Our starting design is a nanobody of 112 residues, set against a DUF2551 domain-containing protein from Archaeoglobi. Every structure and every change in binding here is a computational prediction, not an experimental observation.

The target sequence, which may be one domain of the protein: MREVVERLKAYLARDRTGLRRELLLIFLQGGKYSSSEIHDLLKSKGYDVNQKGVSAMIGIIGSRLGIIKSEGGDKRKYYLKKEYVELVREIVEANL

The starting nanobody: EVQLVESGGGLVQAGGSLRLSCVASGITIRNILMAWYRQPPGNERDWVATIIKGVIVYADSVKGRFTVSRDNAKNTLYLQMNSLEPEDTATYYCWDEKNRIWGQGTLVTVSS

Folding the sequences together gives this model.
């Protein structure tokens, strides 16, 4: 837990546009999202991000932070691991 | 000051339909992220759908049966629920991301 907290804080500290925070806020809603759905949601929130950029961010959150899971075959859905939801919420909301 | 009031819940037989409303006051919902959640009896609150502007994302369990819409003139969010199943029994809440507030909820009971 301590290492995840430090990595998550470092991840958000470099978030100059708020894009990383908004991505985590989407996951905090508790849904399971494909990368294309996340892309559409972020664009509707006013962020200029392409599909490849969204996929790259999801990959970093999965490999570097280890806080998301995926399920499905061809159309992967992503969501927060249940054990990290409250931790992520606390850290994200503290930066609001 | 900011309030969300859900209505339209009730008892309905399986296969039936209901339309829920969420009337917002103290905030304009036109361009903010809104969501529907539901809490089955004795269980945690589950995400149902998210809407922001023209983008709507549904939980897989309701896709094709539920439709979210918004009437900006009435500042109201709707959830049209068709082909209801007993597992849809829950208290339904709307949620406002901007202020992080919930409505009081409206109970939907689907009998078999």
């Amino acid at each position: 837990m301590r290492e995840v907290v430090e990595r998550l804080k470092a991840y958000l500290a470099r978030d100059r546009t708020g894009l990383r925070r908004e991505l985590l806020l989407i996951f905090l809603q508790g849904g399971k999202y494909s990368s294309s759905e996340i892309h559409d949601l972020l664009k509707s929130k006013g962020y200029d991000v392409n599909q490849k950029g969204v996929s790259a961010m999801i990959g970093i959150i999965g490999s570097r932070l280890g806080i998301i899971k995926s399920e499905g075959g061809d159309k992967r859905k992503y969501y927060l691991k249940k054990e990290y939801v409250e931790l992520v919420r606390e850290i994200v909301e503290a930066n609001l | 000051e900011v309030q969300l009031v859900e209505s339209g819940g009730g008892l309905v037989q399986a296969g039936g339909s209901l339309r829920l409303s969420c009337v917002a006051s103290g905030i304009t919902i036109r361009n903010i992220l809104m969501a529907w959640y539901r809490q089955p009896p004795g269980n945690e609150r589950d995400w149902v759908a998210t809407i922001i502007k023209g983008v709507i994302v549904y939980a897989d369990s309701v896709k094709g049966r539920f439709t979210v819409s918004r009437d900006n003139a009435k500042n109201t969010l709707y959830l049209q629920m068709n082909s209801l199943e007993p597992e849809d029994t829950a208290t339904y809440y709307c949620w406002d991301e901007k202020n992080r507030i919930w409505g009081q909820g409206t109970l939907v009971t689907v009998s078999s």

Residues are numbered sequentially along each chain, not by an antibody scheme. The nanobody sits against a mostly helical surface, with its Leu33 in CDR1, Tyr37 in the framework and Thr50 in CDR2 gathered around the target's Gln29. Further along CDR2, Ile52, Val55 and Val57 cover the target helix running from Glu37 to Lys45, while framework Trp47 rests on the target's loop at Gly31 and Tyr33. Salt bridges join the binder's Asp60 to the target's Lys77 and, in CDR3, Glu97 to Lys45 and Arg100 to Glu93. This design is the current lead until a variant outranks it, and all substitutions are in the binder.

We begin with L33A+I52T+V55I, which ranks far lower than the start. Ala33 no longer reaches the target's Gln29, and Thr52 and Ile55 touch only its Ser44, giving up Asp40, Leu41 and Lys45. The pose shifts, and the binder's Tyr37 and Thr50 lose their hydrogen bonds to Gln29. Thinner hydrophobic packing is a plausible cause, though we cannot single out one substitution.

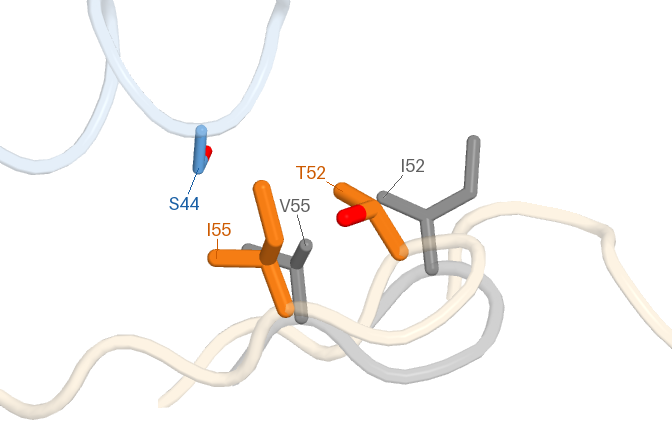
V55I and I52T near the target's Ser44, with the old binder laid onto the new pose; in close-ups, old side chains are gray, new ones orange and target residues blue. Throughout, dashed lines are the polar contacts of just the one model drawn; only those that persist from model to model count as bonds in the text.

Next, T50N+R100H is predicted to be tolerated, ranking about level with the current lead. Asn50 keeps threonine's hydrogen bond to the target's Gln29 and adds one to its Tyr33, and the binder's Trp95 and Glu97 also engage Gln29. His100 lets go of the target's Glu93. Gains and losses may cancel, or neither may matter much. We keep the starting design.

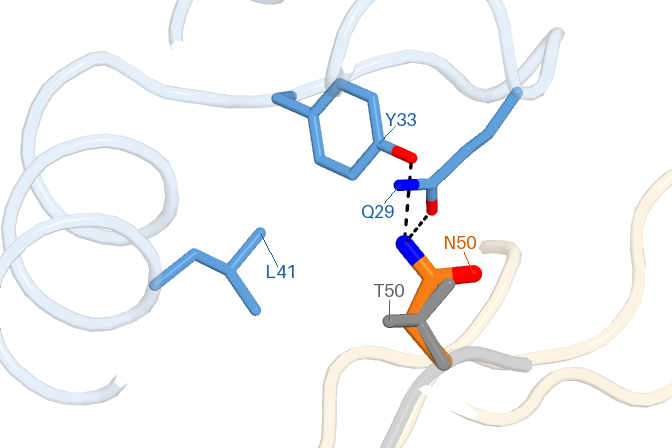
T50N beside the target's Gln29, Tyr33 and Leu41.

G54K, in CDR2, ranks lower. Neither the glycine nor the lysine holds a steady contact with the target, and the binder's Trp47 and Thr50 actually gain contacts, so the interface does not explain the drop. The added positive charge or a change in the loop's flexibility might be responsible.

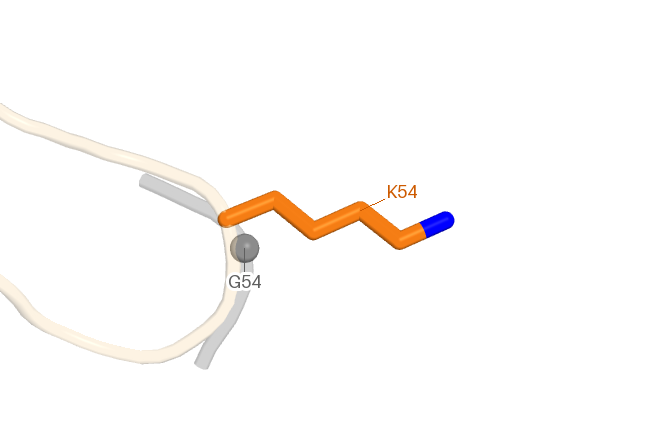
G54K, with no target residue close enough to be drawn.

L33Q is predicted to be advantageous. Leucine simply lay against the target's Gln29. Glutamine retains that contact, packs against Ile26, and hydrogen-bonds to the backbone of Leu25 and to Gln29 and Lys45. Its amide can both donate and accept hydrogen bonds, which seems to suit this partly polar site. Meanwhile the binder's Thr50 engages the target's Tyr33, and Glu97 loses both its salt bridge to Lys45 and an unfavorable approach to Glu22. This variant becomes the current lead.

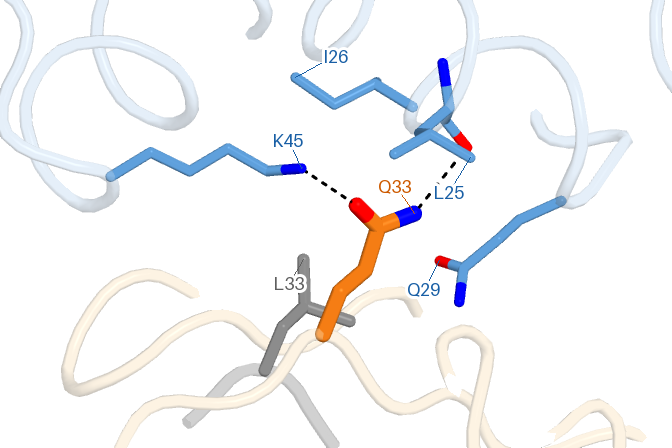
L33Q among the target's Leu25, Ile26, Gln29 and Lys45.

With Gln33 in place, T50L+R100D ranks far lower, and no reliable pose emerges. Leucine cannot make Thr50's hydrogen bonds to the target's Gln29 and Tyr33. Aspartate puts a negative charge where Arg100 paired with the target's Glu93. Either could be costly, but there are no new contacts to examine.

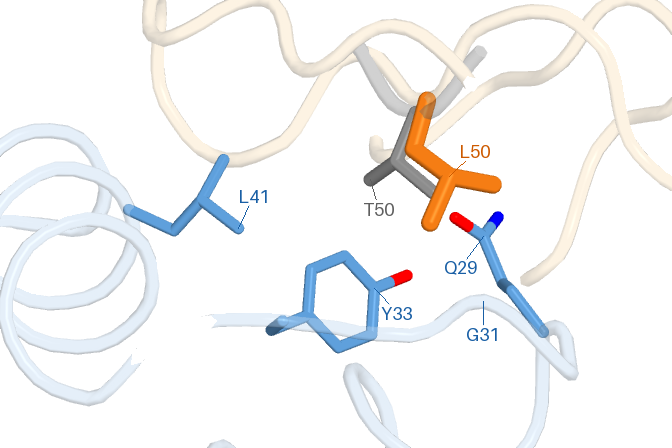
T50L laid onto the earlier design's pose, near the target's Gln29, Gly31, Tyr33 and Leu41.

M34Y+A35M+R100F is predicted to be severely damaging, again leaving the binder's placement uncertain. Met34 and Ala35, in CDR1, only graze the target's Gln29, and larger residues there might crowd the interface or disturb the nanobody's own packing. Phe100 also cannot form arginine's salt bridge to Glu93. These effects cannot be separated.

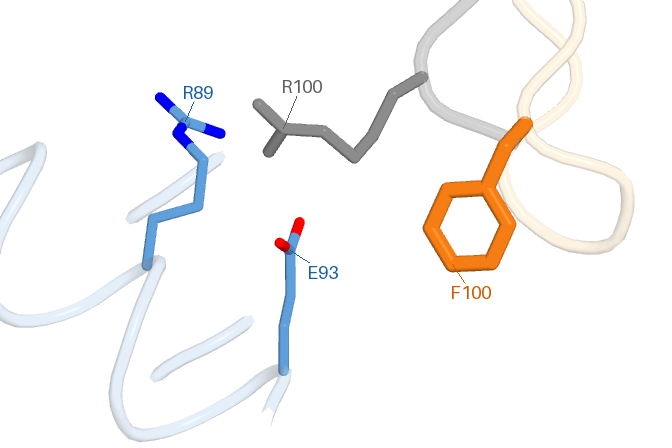
R100F with the target's Arg89 and Glu93.

Now take W95N, in CDR3, which ranks below the current lead. Old and new residues alike merely brush the target's Gln29, yet the pose shifts. The binder's Gln33 loses its hold on Leu25 and Gln29, while its Tyr37 bonds to the target's Tyr33 and Trp47 moves onto Glu37 and Leu41. In this background, the tryptophan may support the pose indirectly.

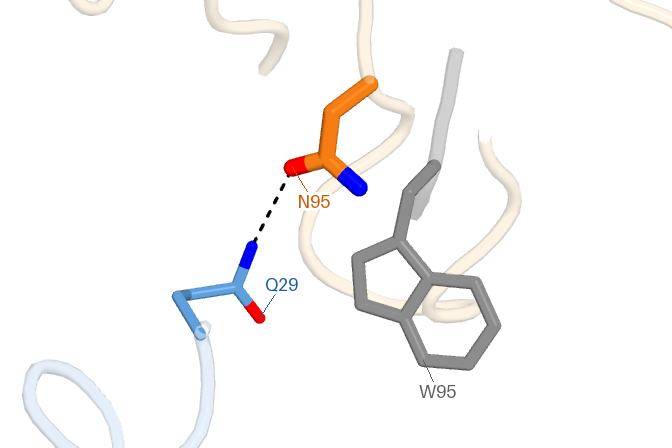
W95N next to the target's Gln29.

For V57L+R100Q, the ranking falls steeply. Val57 lay across the target's Tyr33, Glu37 and Leu41, whereas the longer leucine contacts Asp40 and Leu41. Gln100 abandons the target's Arg89 and Glu93. The binder slides much as it did with W95N, again pulling Gln33 away from Leu25 and Gln29. Valine's compact shape may fit better, although the loss of arginine clouds that reading.

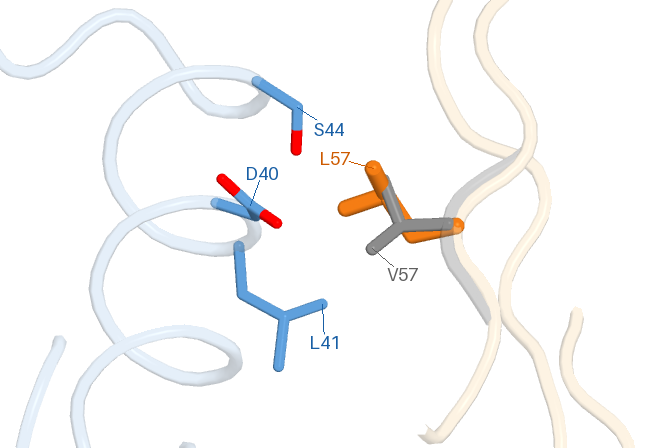
V57L near the target's Asp40, Leu41 and Ser44, with the old binder laid onto the new pose.

On its own, T50V is predicted to be very damaging. Valine is nearly threonine's shape, with a methyl group replacing the hydroxyl. The hydrogen bonds to the target's Gln29 and Tyr33 disappear, Val50 meets Leu41 instead, and the binder adopts a different pose. We can infer that position 50 needs a polar group, which also fits the earlier results with asparagine and leucine.

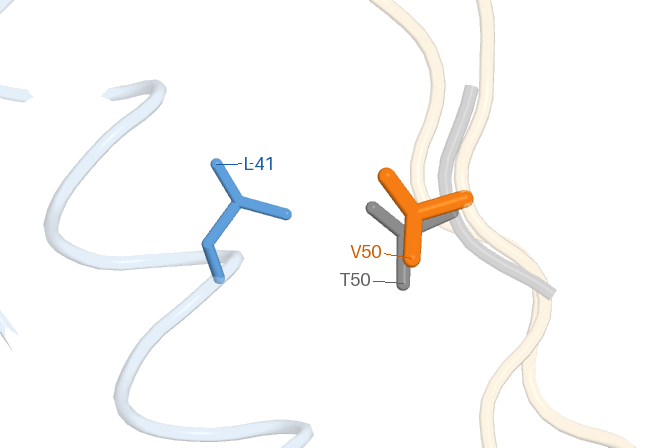
T50V beside the target's Leu41, with the old binder laid onto the new pose.

I52V+G54E ranks higher. Val52 gives up isoleucine's contact with the target's Ile26 but still packs against Leu41, Ser44 and Lys45, and its backbone still bonds to Ser44. Glu54, like glycine, finds no lasting partner. The contacts offer no clear reason for the gain, which could come from an easier fit at 52 or the negative charge at 54. Both substitutions join Gln33 in the current lead.

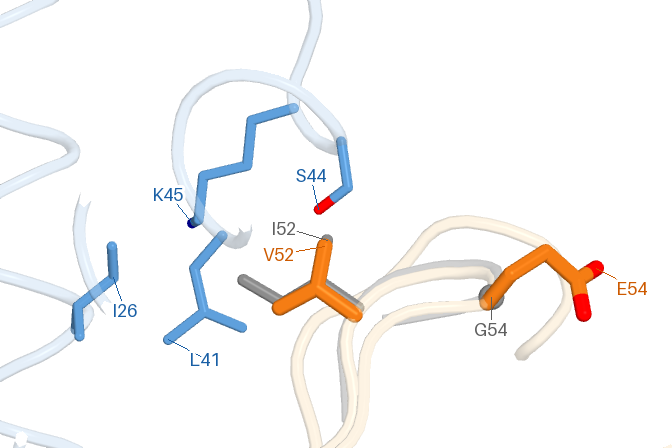
I52V and G54E with the target's Ile26, Leu41, Ser44 and Lys45.

Q33L+V52I restores two original residues, and it ranks lower. Leu33 keeps only its packing against the target's Gln29, while Ile52 loses valine's contact with Leu41 and the backbone bond to Ser44. The binder's Glu97 returns to Lys45, close to the like-charged Glu22. Losing glutamine's hydrogen bonds probably contributes, given what L33Q did alone.

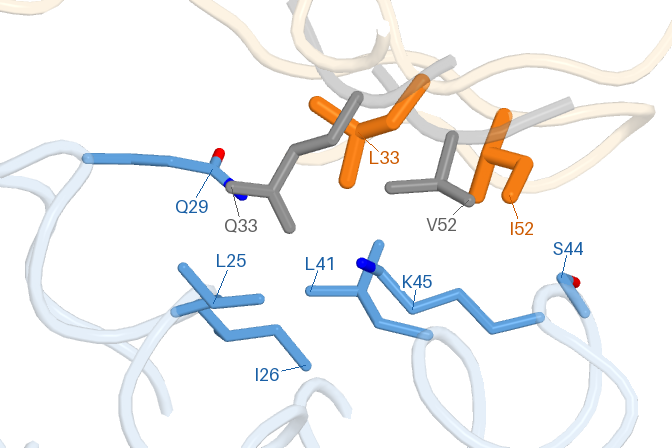
V52I and Q33L amid the target's Leu25, Ile26, Gln29, Leu41, Ser44 and Lys45.

With V55I+V57E, the predicted damage is large, and the binder has no dependable pose. The two valines covered the target's Tyr33, Glu37, Asp40, Leu41 and Ser44. Glutamate would bring negative charge onto a patch that is both hydrophobic and acidic, a likely mismatch. The bulkier Ile55 may add to the trouble.

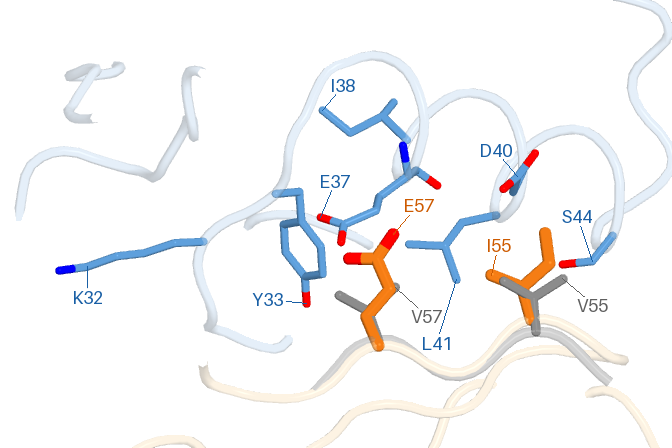
V57E and V55I laid onto the earlier design's pose, near target residues including Tyr33, Glu37, Asp40, Leu41 and Ser44.

A35V ranks lower than the current lead. Valine packs against the target's Gln29 just as alanine does, but the neighbors are disturbed. The binder's Gln33 loses its hydrogen bonds to Leu25 and Gln29, though it gains packing with Lys45, and Trp95 loses its backbone bond to Gln29. There appears to be little spare room here.

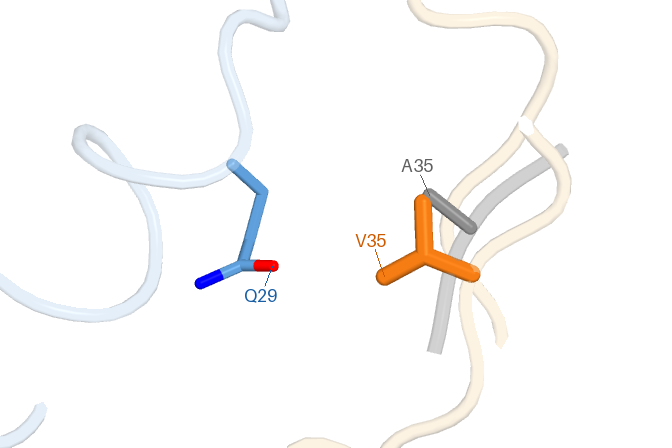
A35V against the target's Gln29.

Q33W+V55G+R100E comes out far lower, in a different pose. Trp33 touches only the target's Lys45, with none of glutamine's hydrogen bonds. Gly55 has no side chain to cover Asp40, Leu41 and Ser44, and Glu100 loses arginine's salt bridges to Glu86 and Glu93. With so much changed together, no one loss can take the blame.

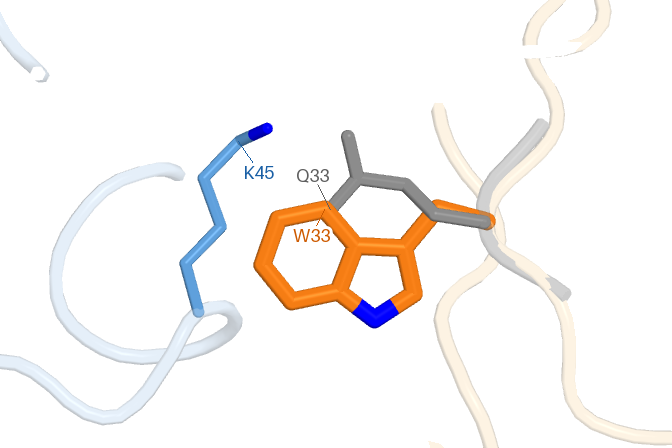
Q33W by the target's Lys45, with the old binder laid onto the new pose.

Then comes Q33L+D96Y, which is predicted to be damaging. Leu33 packs against the target's Ile26, Gln29 and Lys45, but its side chain cannot hydrogen-bond. In CDR3, Tyr96 loses aspartate's glancing contact with Gln29, and Glu97 again sits near the target's Glu22 and Lys45. Packing alone seems a poor substitute for the amide at 33, though Tyr96 may share the cost.

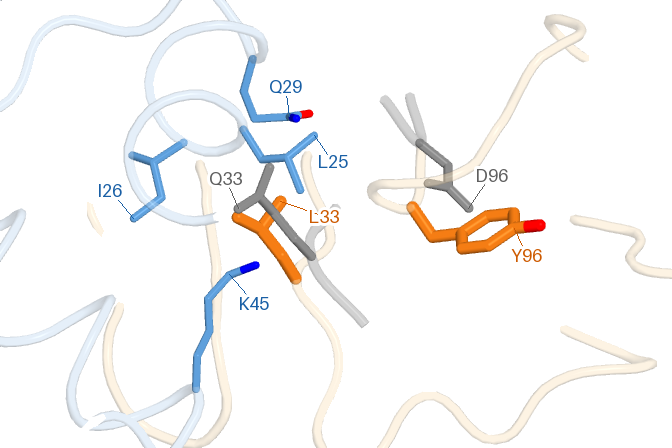
Q33L and D96Y with the target's Leu25, Ile26, Gln29 and Lys45.

I56T+W95N+E97Y ranks higher and becomes the current lead. Position 56, in CDR2, stays clear of the target, and Asn95 loses tryptophan's packing and backbone bond with Gln29. Tyr97 trades glutamate's contacts with the target's Leu28, Gln29 and Arg89 for packing against Leu25, a natural partner for an aromatic ring. The binder's Tyr37 and the backbone of Asp96 gain hydrogen bonds to Gln29, and its Lys63 pairs with the target's Glu37. W95N alone ranked lower in an earlier background, so its effect may depend on context, or its companions may outweigh it.

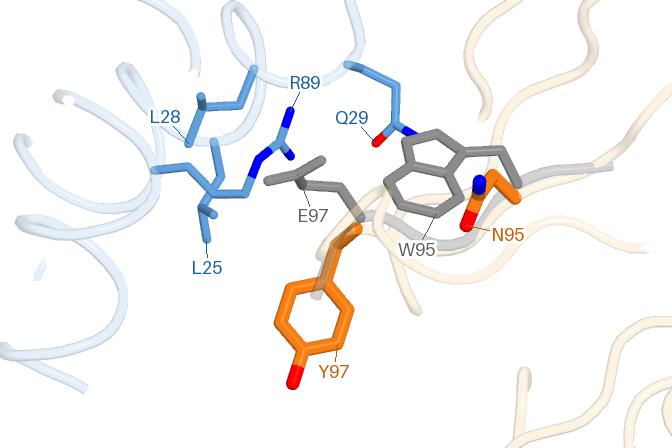
E97Y and W95N near the target's Leu25, Leu28, Gln29 and Arg89.

That variant is the best of the run. It carries L33Q+I52V+G54E+I56T+W95N+E97Y, ranks far higher than the start, and has a confidently predicted interface.

The final sequence: EVQLVESGGGLVQAGGSLRLSCVASGITIRNIQMAWYRQPPGNERDWVATIVKEVTVYADSVKGRFTVSRDNAKNTLYLQMNSLEPEDTATYYCNDYKNRIWGQGTLVTVSS

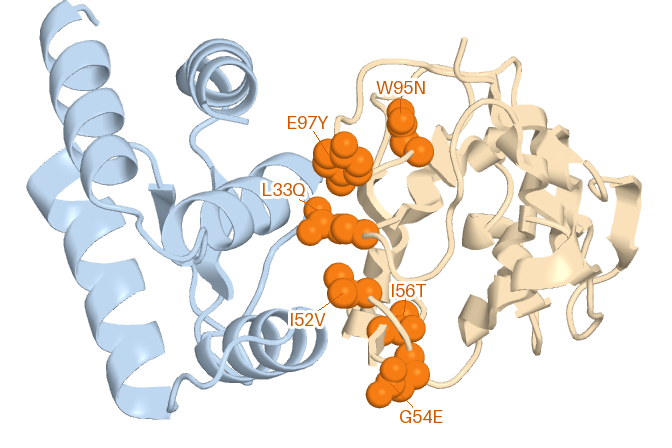
The whole final complex, with the target pale blue, the binder pale orange and side chains that differ from the start as orange spheres.

So what does this target want from a binder? The predictions favor, above all, a close polar fit around its Gln29 and neighboring Tyr33. On the binder, that means glutamine at 33, a small alanine at 35, and a hydrogen-bonding side chain such as threonine at 50, supported by Tyr37 and Trp47. Against the target helix bearing Leu41 and Ser44, they favor compact hydrophobic residues, with valine at 52, 55 and 57, though that evidence comes from combined substitutions.

In CDR3, the favored design places Tyr97 on the target's Leu25 and Arg100 by its Glu93. Neither was tested alone, and histidine at 100 is tolerated alongside Asn50. The predictions argue against a nonpolar residue at 50, extra bulk at 35 and lysine at 54, and more tentatively against an acid at 57 or 100. Above all, avoid substitutions that break the hydrogen bonds around the target's Gln29 without replacing them.